# Side-chain replacements in a minibinder against a bacterial antitoxin

The binder covered a mostly helical surface of its target, a bacterial antitoxin, where a patch of aromatic, leucine and proline side chains adjoined more polar and charged ground. The structures and binding effects described here were all predicted by computation, and none was measured.

Target sequence: MKYSDRQRVQKIYDYAVQLQEYIRKNDIEKEELLTQLPLQWLVTTPLYNMGEHCYYLSAAYKAKHAEISWTMIAGLRHRLVHDYDGTNWNIISEVVFEELPILIQQLERCLTEYENTGDC

Starting binder, 70 residues: SKKERLAKIYEFFVKQFSSFVEGAKEDHGWTLADLAFGNKEYEGDPDFQDNRRDTLMQMKRLSILKKAIQ

In silico complex, binder last:
């Protein structure tokens, strides 16, 4: 194991924030993501990276923070590994525009607790 | 413009791809060379083959974006 749970949570948070800030800074709308191939390609990698770190996050940590939908985040890896035919962009756009802001807030709380106690 | 927009997309994607490759190295010890060119030591590992396929796909997408900016 090369990353600790704390490092993985930090990475998940960083990827989520980087994607959200790109969307906000460039005024990207949901319709653009559903229809424009370069934007679809762009979101794939940060979401995949989030899913990878979540997949390898310890079961103990996930059980301790059951309010976070770890199964949904880990599932991003599988939703995105298929080529162009396999991805349901309606689901991915919902993750990007609806779920991501909620997840970021949840992860901020986890990371703040790490700073204070070494635990979430 | 379209080219400026594609250039921003390309720059962000390159950064995210670099993180993807770094993650594969940290978790599995697979280098970009292993993923891009294959490696006999990992041929039988289904996770390696999945990661290699995803790496090659991302490299192709980056190449397409880079050409589109010109």
């Amino acid at each position: 194991m090369k990353y600790s749970d704390r490092q993985r949570v930090q990475k998940i948070y960083d990827y989520a924030v980087q994607l959200q800030e790109y969307i906000r800074k460039n005024d990207i709308e949901k319709e653009e993501l559903l229809t424009q191939l370069p934007l679809q390609w762009l979101v794939t990698t940060p979401l995949y990276n989030m899913g990878e770190h979540c997949y390898y996050l310890s079961a103990a940590y996930k059980a301790k923070h059951a309010e976070i939908s770890w199964t949904m985040i880990a599932g991003l890896r599988h939703r995105l590994v298929h080529d162009y035919d396999g991805t349901n962009w309606n689901i991915i756009s919902e993750v990007v525009f609806e779920e991501l802001p909620i997840l970021i807030q949840q992860l901020e709380r986890c990371l703040t607790e790490y700073e204070n106690t070494g635990d979430c | 413009s379209k080219k400026e927009r594609l250039a921003k997309i390309y720059e962000f994607f390159v950064k995210q791809f670099s993180s993807f490759v770094e993650g594969a190295k940290e978790d599995h010890g697979w280098t970009l060379a292993d993923l891009a060119f294959g490696n006999k030591e990992y041929e039988g590992d289904p996770d390696f083959q999945d990661n290699r396929r995803d790496t090659l796909m991302q490299m192709k997408r980056l190449s397409i974006l880079k050409k589109a900016i010109q």

The binder met the target through its first and third helices. Each step made a replacement in the working design, the highest-ranked variant up to that point, and was compared with it.

## Step 1: D27→M

D27→M, in the binder's first helix, ranked lower than the start. The aspartate had rested against target Y3 and formed a salt bridge with target R8, whereas methionine lay against the target's E52 and H53. These new contacts apparently did not make up for the lost charge pair, and D27 stayed.

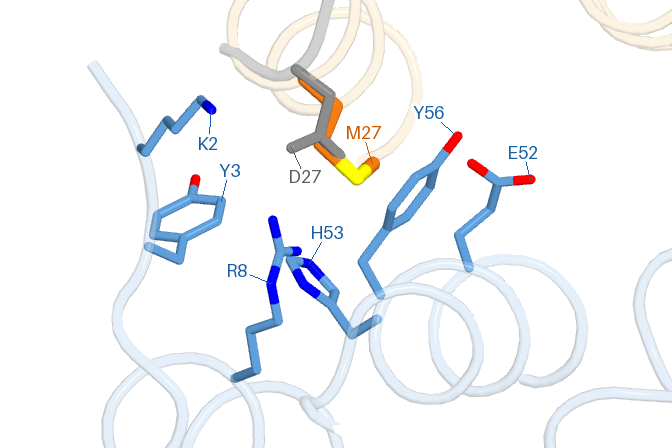
D27→M, with the old side chain in gray, the new one in orange and target residues, including Y3, R8, E52 and H53, in blue. Dashes in these pictures mark polar contacts in a single prediction; the text follows the consensus of the predictions, so the two can differ.

## Step 2: G23→E

G23→E ranked higher and entered the working design. Glycine at this first-helix position had only grazed target Y3. Glutamate reached the target's Y3, K11 and Y15, forming a salt bridge with K11 and hydrogen bonds to Y15 and H53. The gain probably came from placing a carboxylate among polar partners that glycine could not reach.

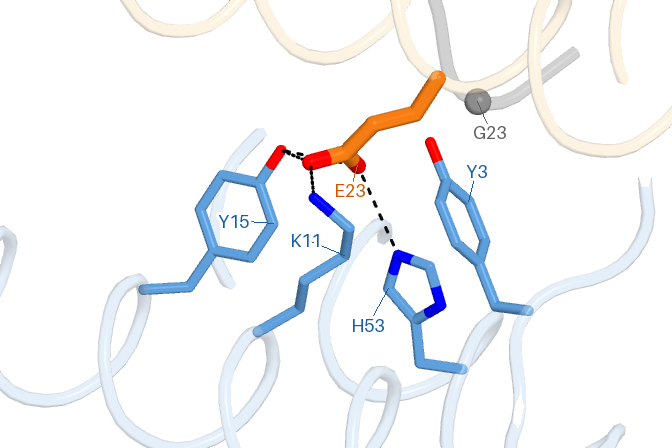
G23→E among target residues Y3, K11, Y15 and H53.

## Step 3: R5→K

R5→K left the ranking about the same and was not kept. Arginine, early in the first helix, had paired with target E32, while lysine found no lasting partner despite its matching charge. That salt bridge therefore seemed to contribute little.

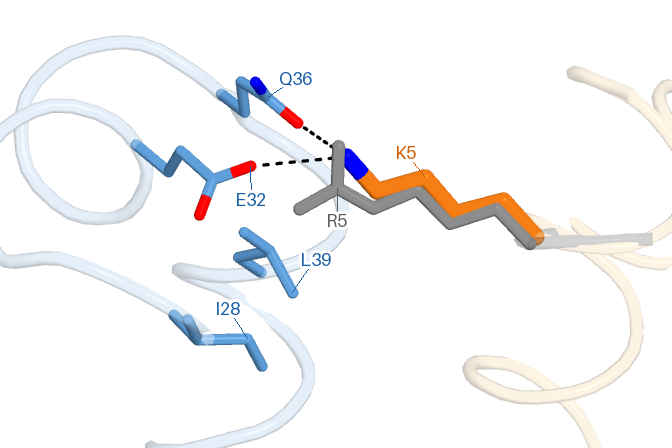
R5→K near target residues I28, E32, Q36 and L39.

## Step 4: R61→L

With R61→L in the third helix, the design ranked far lower, so arginine remained. Both side chains lay against target W41, and the contacts did not explain the drop. A guanidinium group can stack favorably on a tryptophan ring in a way leucine cannot, but that was only a possible reason.

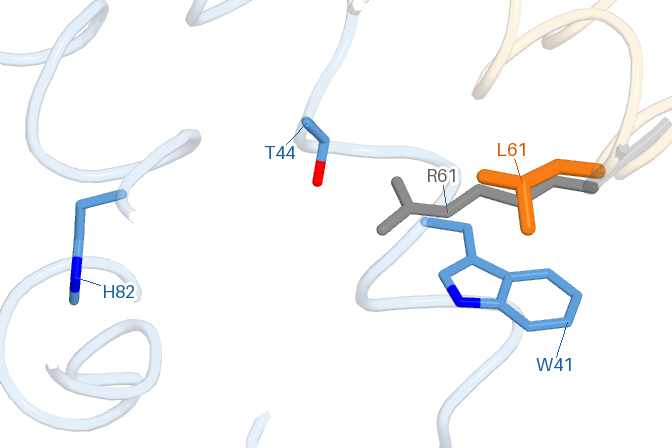
R61→L beside target residues W41, T44 and H82.

## Step 5: Q16→N

Q16→N was expected neither to help nor to hurt, and glutamine stayed. In the middle of the first helix, the shorter amide kept the hydrogen bond to target Q18 and the contacts with target T45 and P46. It gave up target Y15 and added a backbone hydrogen bond to target N49, while binder E26 lost its hydrogen bond to target Y3.

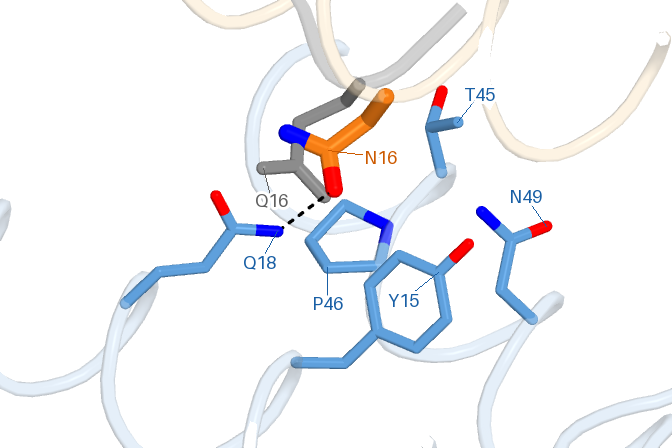
Q16→N with target residues Y15, Q18, T45, P46 and N49.

## Step 6: D50→L

The third-helix replacement D50→L was expected to help and was carried forward. Aspartate had only skimmed target Y48 and R77, but leucine settled against both and also against target H78 and V81. Elsewhere, binder M57 met target V81 and binder F12 met target P46. A nonpolar side chain seemed a better match for the rings and aliphatic surfaces around position 50.

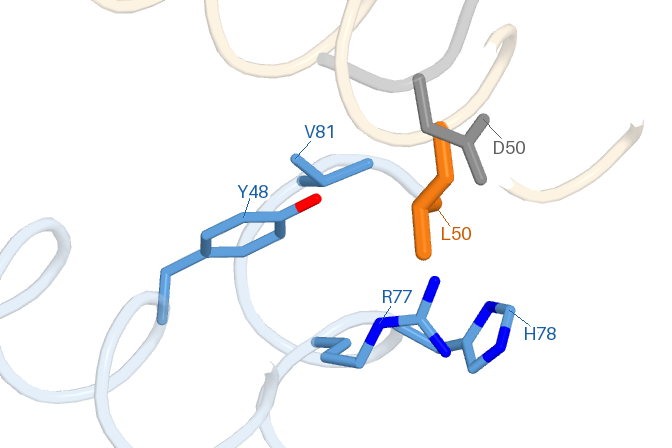
D50→L among target residues Y48, R77, H78 and V81.

## Step 7: F12→H

F12→H ranked far lower and was dropped. From the first helix, phenylalanine had contacted the target's Q18, Y22, L42 and P46, of which histidine kept only Y22 and L42. Binder I9 lost its backbone hydrogen bond to target Y22, and binder Q16 parted from target Y15 and Q18.

New hydrogen bonds, from binder Q16 to the backbone of target L42 and from binder H28 to target E52, evidently did not compensate. The smaller, more polar ring probably filled this hydrophobic site poorly.

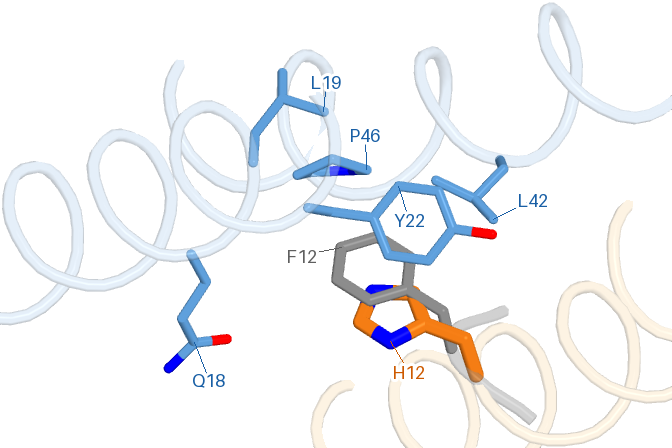
F12→H with target residues Q18, L19, Y22, L42 and P46.

## Step 8: Q16→T

Q16→T ranked about level with the working design and was not adopted. Threonine kept the contact with target T45 and the backbone hydrogen bond to target N49 but lost the target's Y15, Q18 and P46. The backbone hydrogen bond between binder I9 and target Y22 also disappeared. Together with the asparagine variant, this suggested that glutamine's full reach was dispensable.

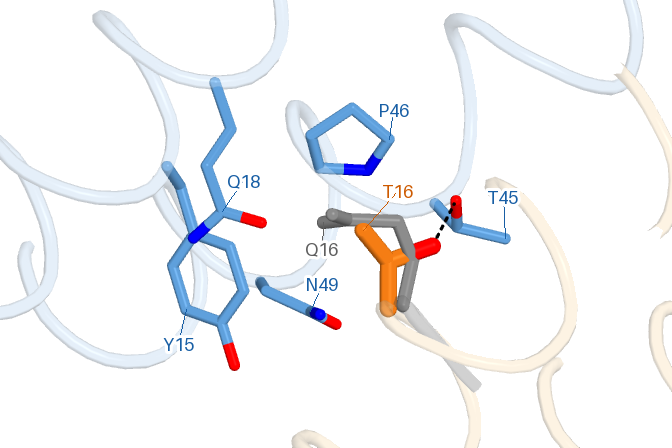
Q16→T near target residues Y15, Q18, T45, P46 and N49.

## Step 9: E26→F

The ranking hardly moved with E26→F, and glutamate was retained. Late in the first helix, it had leaned on Y3 in a target loop; phenylalanine did the same and also touched target K2. Neither a charge nor a ring appeared to be preferred there.

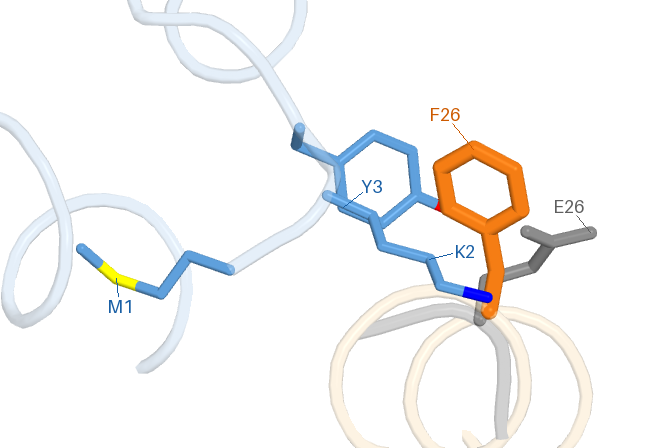
E26→F beside target residues M1, K2 and Y3.

## Step 10: E23→D

E23→D was expected to hurt and was set aside. Aspartate preserved the salt bridge to target K11 and the hydrogen bonds to target Y15 and H53, and added one to target Y3. However, it no longer nestled against K11 and Y15, and binder F12 and Q16 lost touch with target P46 and Y15, respectively. Glutamate's extra methylene probably supplied a close fit that charge alone could not.

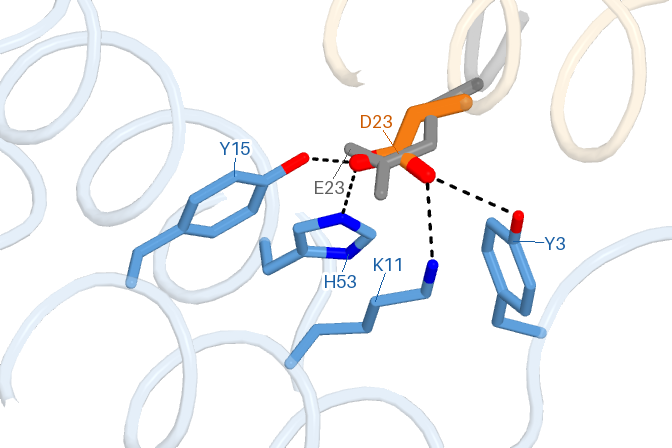
E23→D among target residues Y3, K11, Y15 and H53.

## Step 11: E23→M

E23→M also ranked lower, leaving glutamate in place. Methionine lay against the target's Y48, N49, E52 and H53, without glutamate's salt bridge or hydrogen bonds. Binder F12, Q16 and H28 also lost contact with target P46, Y15 and Y56, respectively. Taken together, the variants at position 23 pointed to a need for both length and negative charge.

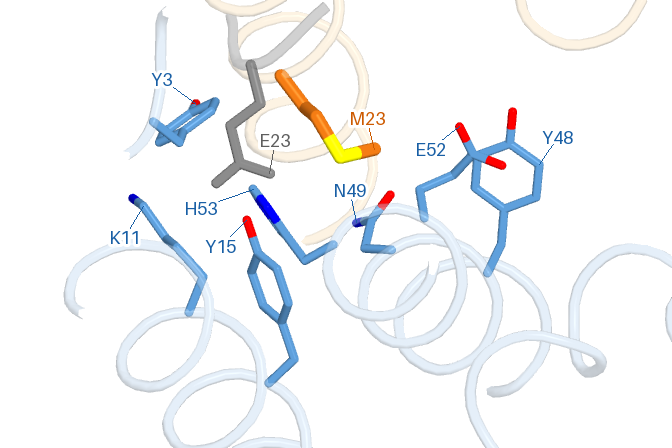
E23→M with target residues including K11, Y15, Y48, N49, E52 and H53.

## Step 12: D27→F

D27→F was expected to hurt and was not kept. The ring touched the target's Y3, R8 and Y56 but could not reproduce aspartate's salt bridge with R8. Binder H28 gained a hydrogen bond to target E52, while binder F12, Q16 and E23 lost interactions with target P46, N49 and Y3, respectively. Both hydrophobic replacements at position 27 removed the charge pair, a plausible shared cause of their lower rank.

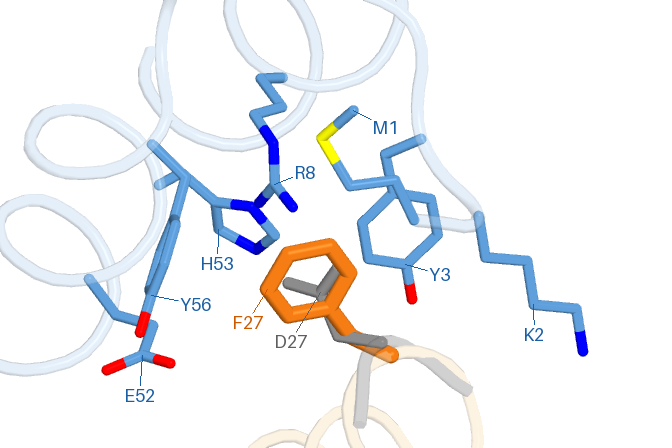
D27→F near target residues including Y3, R8, E52 and Y56.

## Step 13: L50→I

L50→I made no clear difference to the ranking, so leucine stayed. Isoleucine held on to the target's R77, H78 and V81 and exchanged Y48 for H82. The site seemed to accept either branching pattern in an aliphatic side chain of this size.

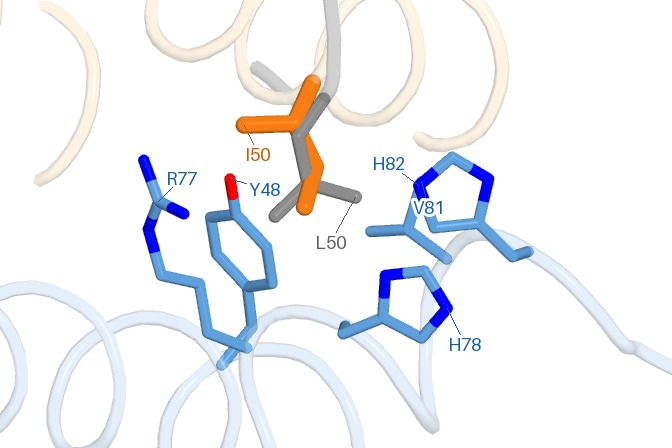
L50→I among target residues Y48, R77, H78, V81 and H82.

## Step 14: E22→M

E22→M came out about even and was not carried forward. Neither side chain at this first-helix position engaged the target consistently, which probably explained why removing the charge mattered so little.

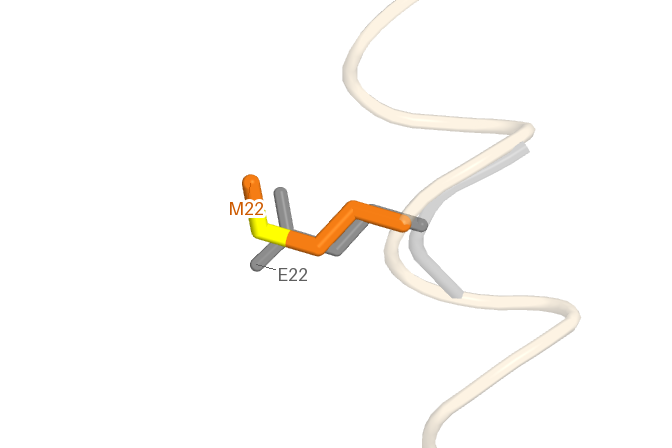
E22→M, with no target residue close enough to be drawn.

## Step 15: H28→Q

After H28→Q the design ranked much as before, and histidine was retained. It had rested on target Y56, which glutamine only brushed. Binder F12 lost contact with target P46, and binder N51 lost a hydrogen bond to target Y48. None of these interactions appeared decisive.

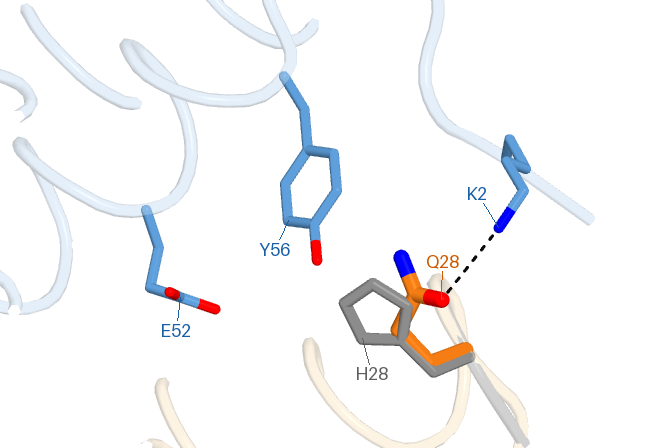
H28→Q near target residues K2, E52 and Y56.

## Step 16: R5→Y

R5→Y was expected to have little effect and was left out. Tyrosine traded the salt bridge with target E32 for a hydrogen bond to target Q36 and contact with target P38, while binder I9 lost its backbone hydrogen bond to target Y22. As with lysine, the charge pair seemed optional.

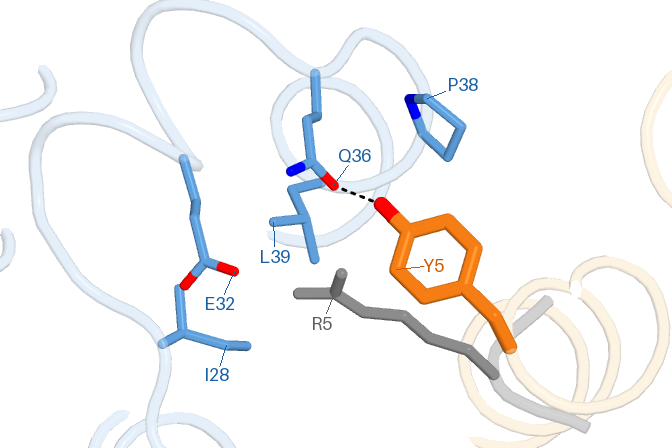
R5→Y with target residues including E32, Q36 and P38.

## Step 17: D54→L

D54→L ranked higher and joined the working design. Both side chains reached from the third helix to target Y48 and V81, so the benefit may have come from covering a ring and a valine with hydrocarbon instead of a carboxylate, which is costly to withdraw from water.

Changes elsewhere were mixed. Binder N51 gained contact with target Y48 and binder H28 a hydrogen bond to target E52, but binder D27 came close to the like charge of E52. Binder F12 lost target P46, and binder Q16 lost target Y15 and N49.

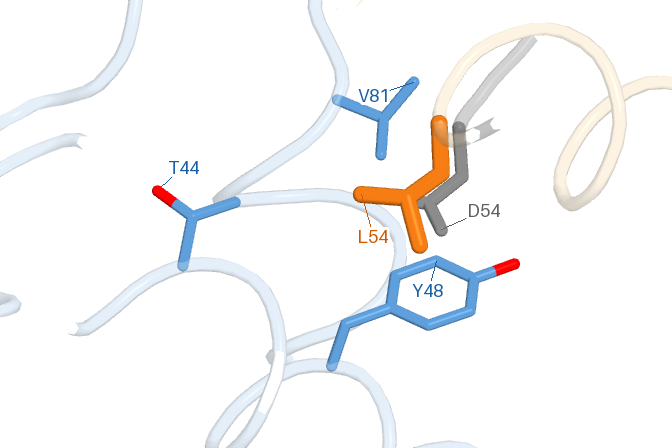
D54→L beside target residues T44, Y48 and V81.

## Step 18: F17→N

F17→N ranked on a par with the working design and was not adopted. Phenylalanine, in the first helix, had scarcely reached target T45, whereas asparagine sat against it and formed a hydrogen bond. Binder Q58 meanwhile lost its contact with target T44 and its hydrogen bond to the backbone of target W41, perhaps cancelling any gain.

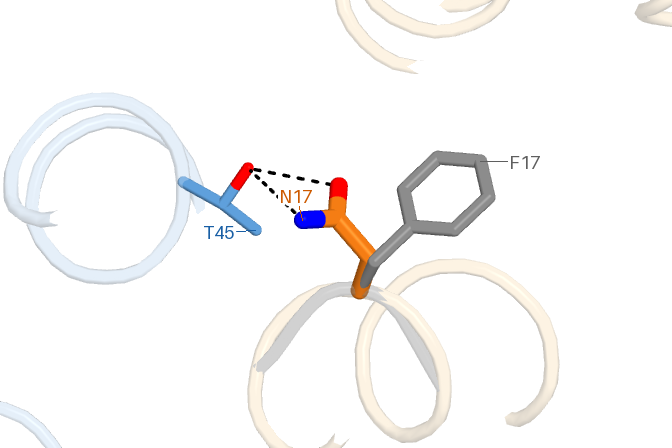
F17→N beside target residue T45.

## G23→E/D50→L/D54→L and what the target wants

The best design overall carried G23→E/D50→L/D54→L. It ranked far higher than the start, and its interface was predicted with confidence.

Final sequence: SKKERLAKIYEFFVKQFSSFVEEAKEDHGWTLADLAFGNKEYEGDPDFQLNRRLTLMQMKRLSILKKAIQ

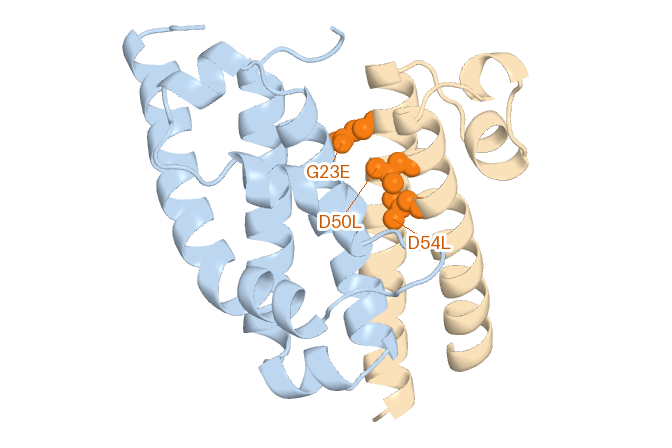
The final complex, with the target in pale blue, the binder in pale orange and the side chains of G23→E/D50→L/D54→L as orange spheres.

On the binder's first helix, the predictions favored phenylalanine at position 12, set against target L19, Y22 and L42. Farther along they favored acids: glutamate at 23, long enough to lie against target K11 and Y15, and aspartate at 27, paired with target R8. On the third helix, they favored leucine or isoleucine at 50 and leucine at 54, over the surface around target Y48 and V81, along with arginine at 61 against target W41.

Binder positions 5, 16, 17, 22, 26 and 28 tolerated the replacements tried without gaining from them. The predictions weighed most heavily against histidine at 12 and leucine at 61, and also against shortening the acid at 23 or making 23 or 27 hydrophobic. Nonpolar side chains were expected to help where they replaced acids facing target Y48 and V81, and to hurt where they displaced the partners of target R8, K11 and W41.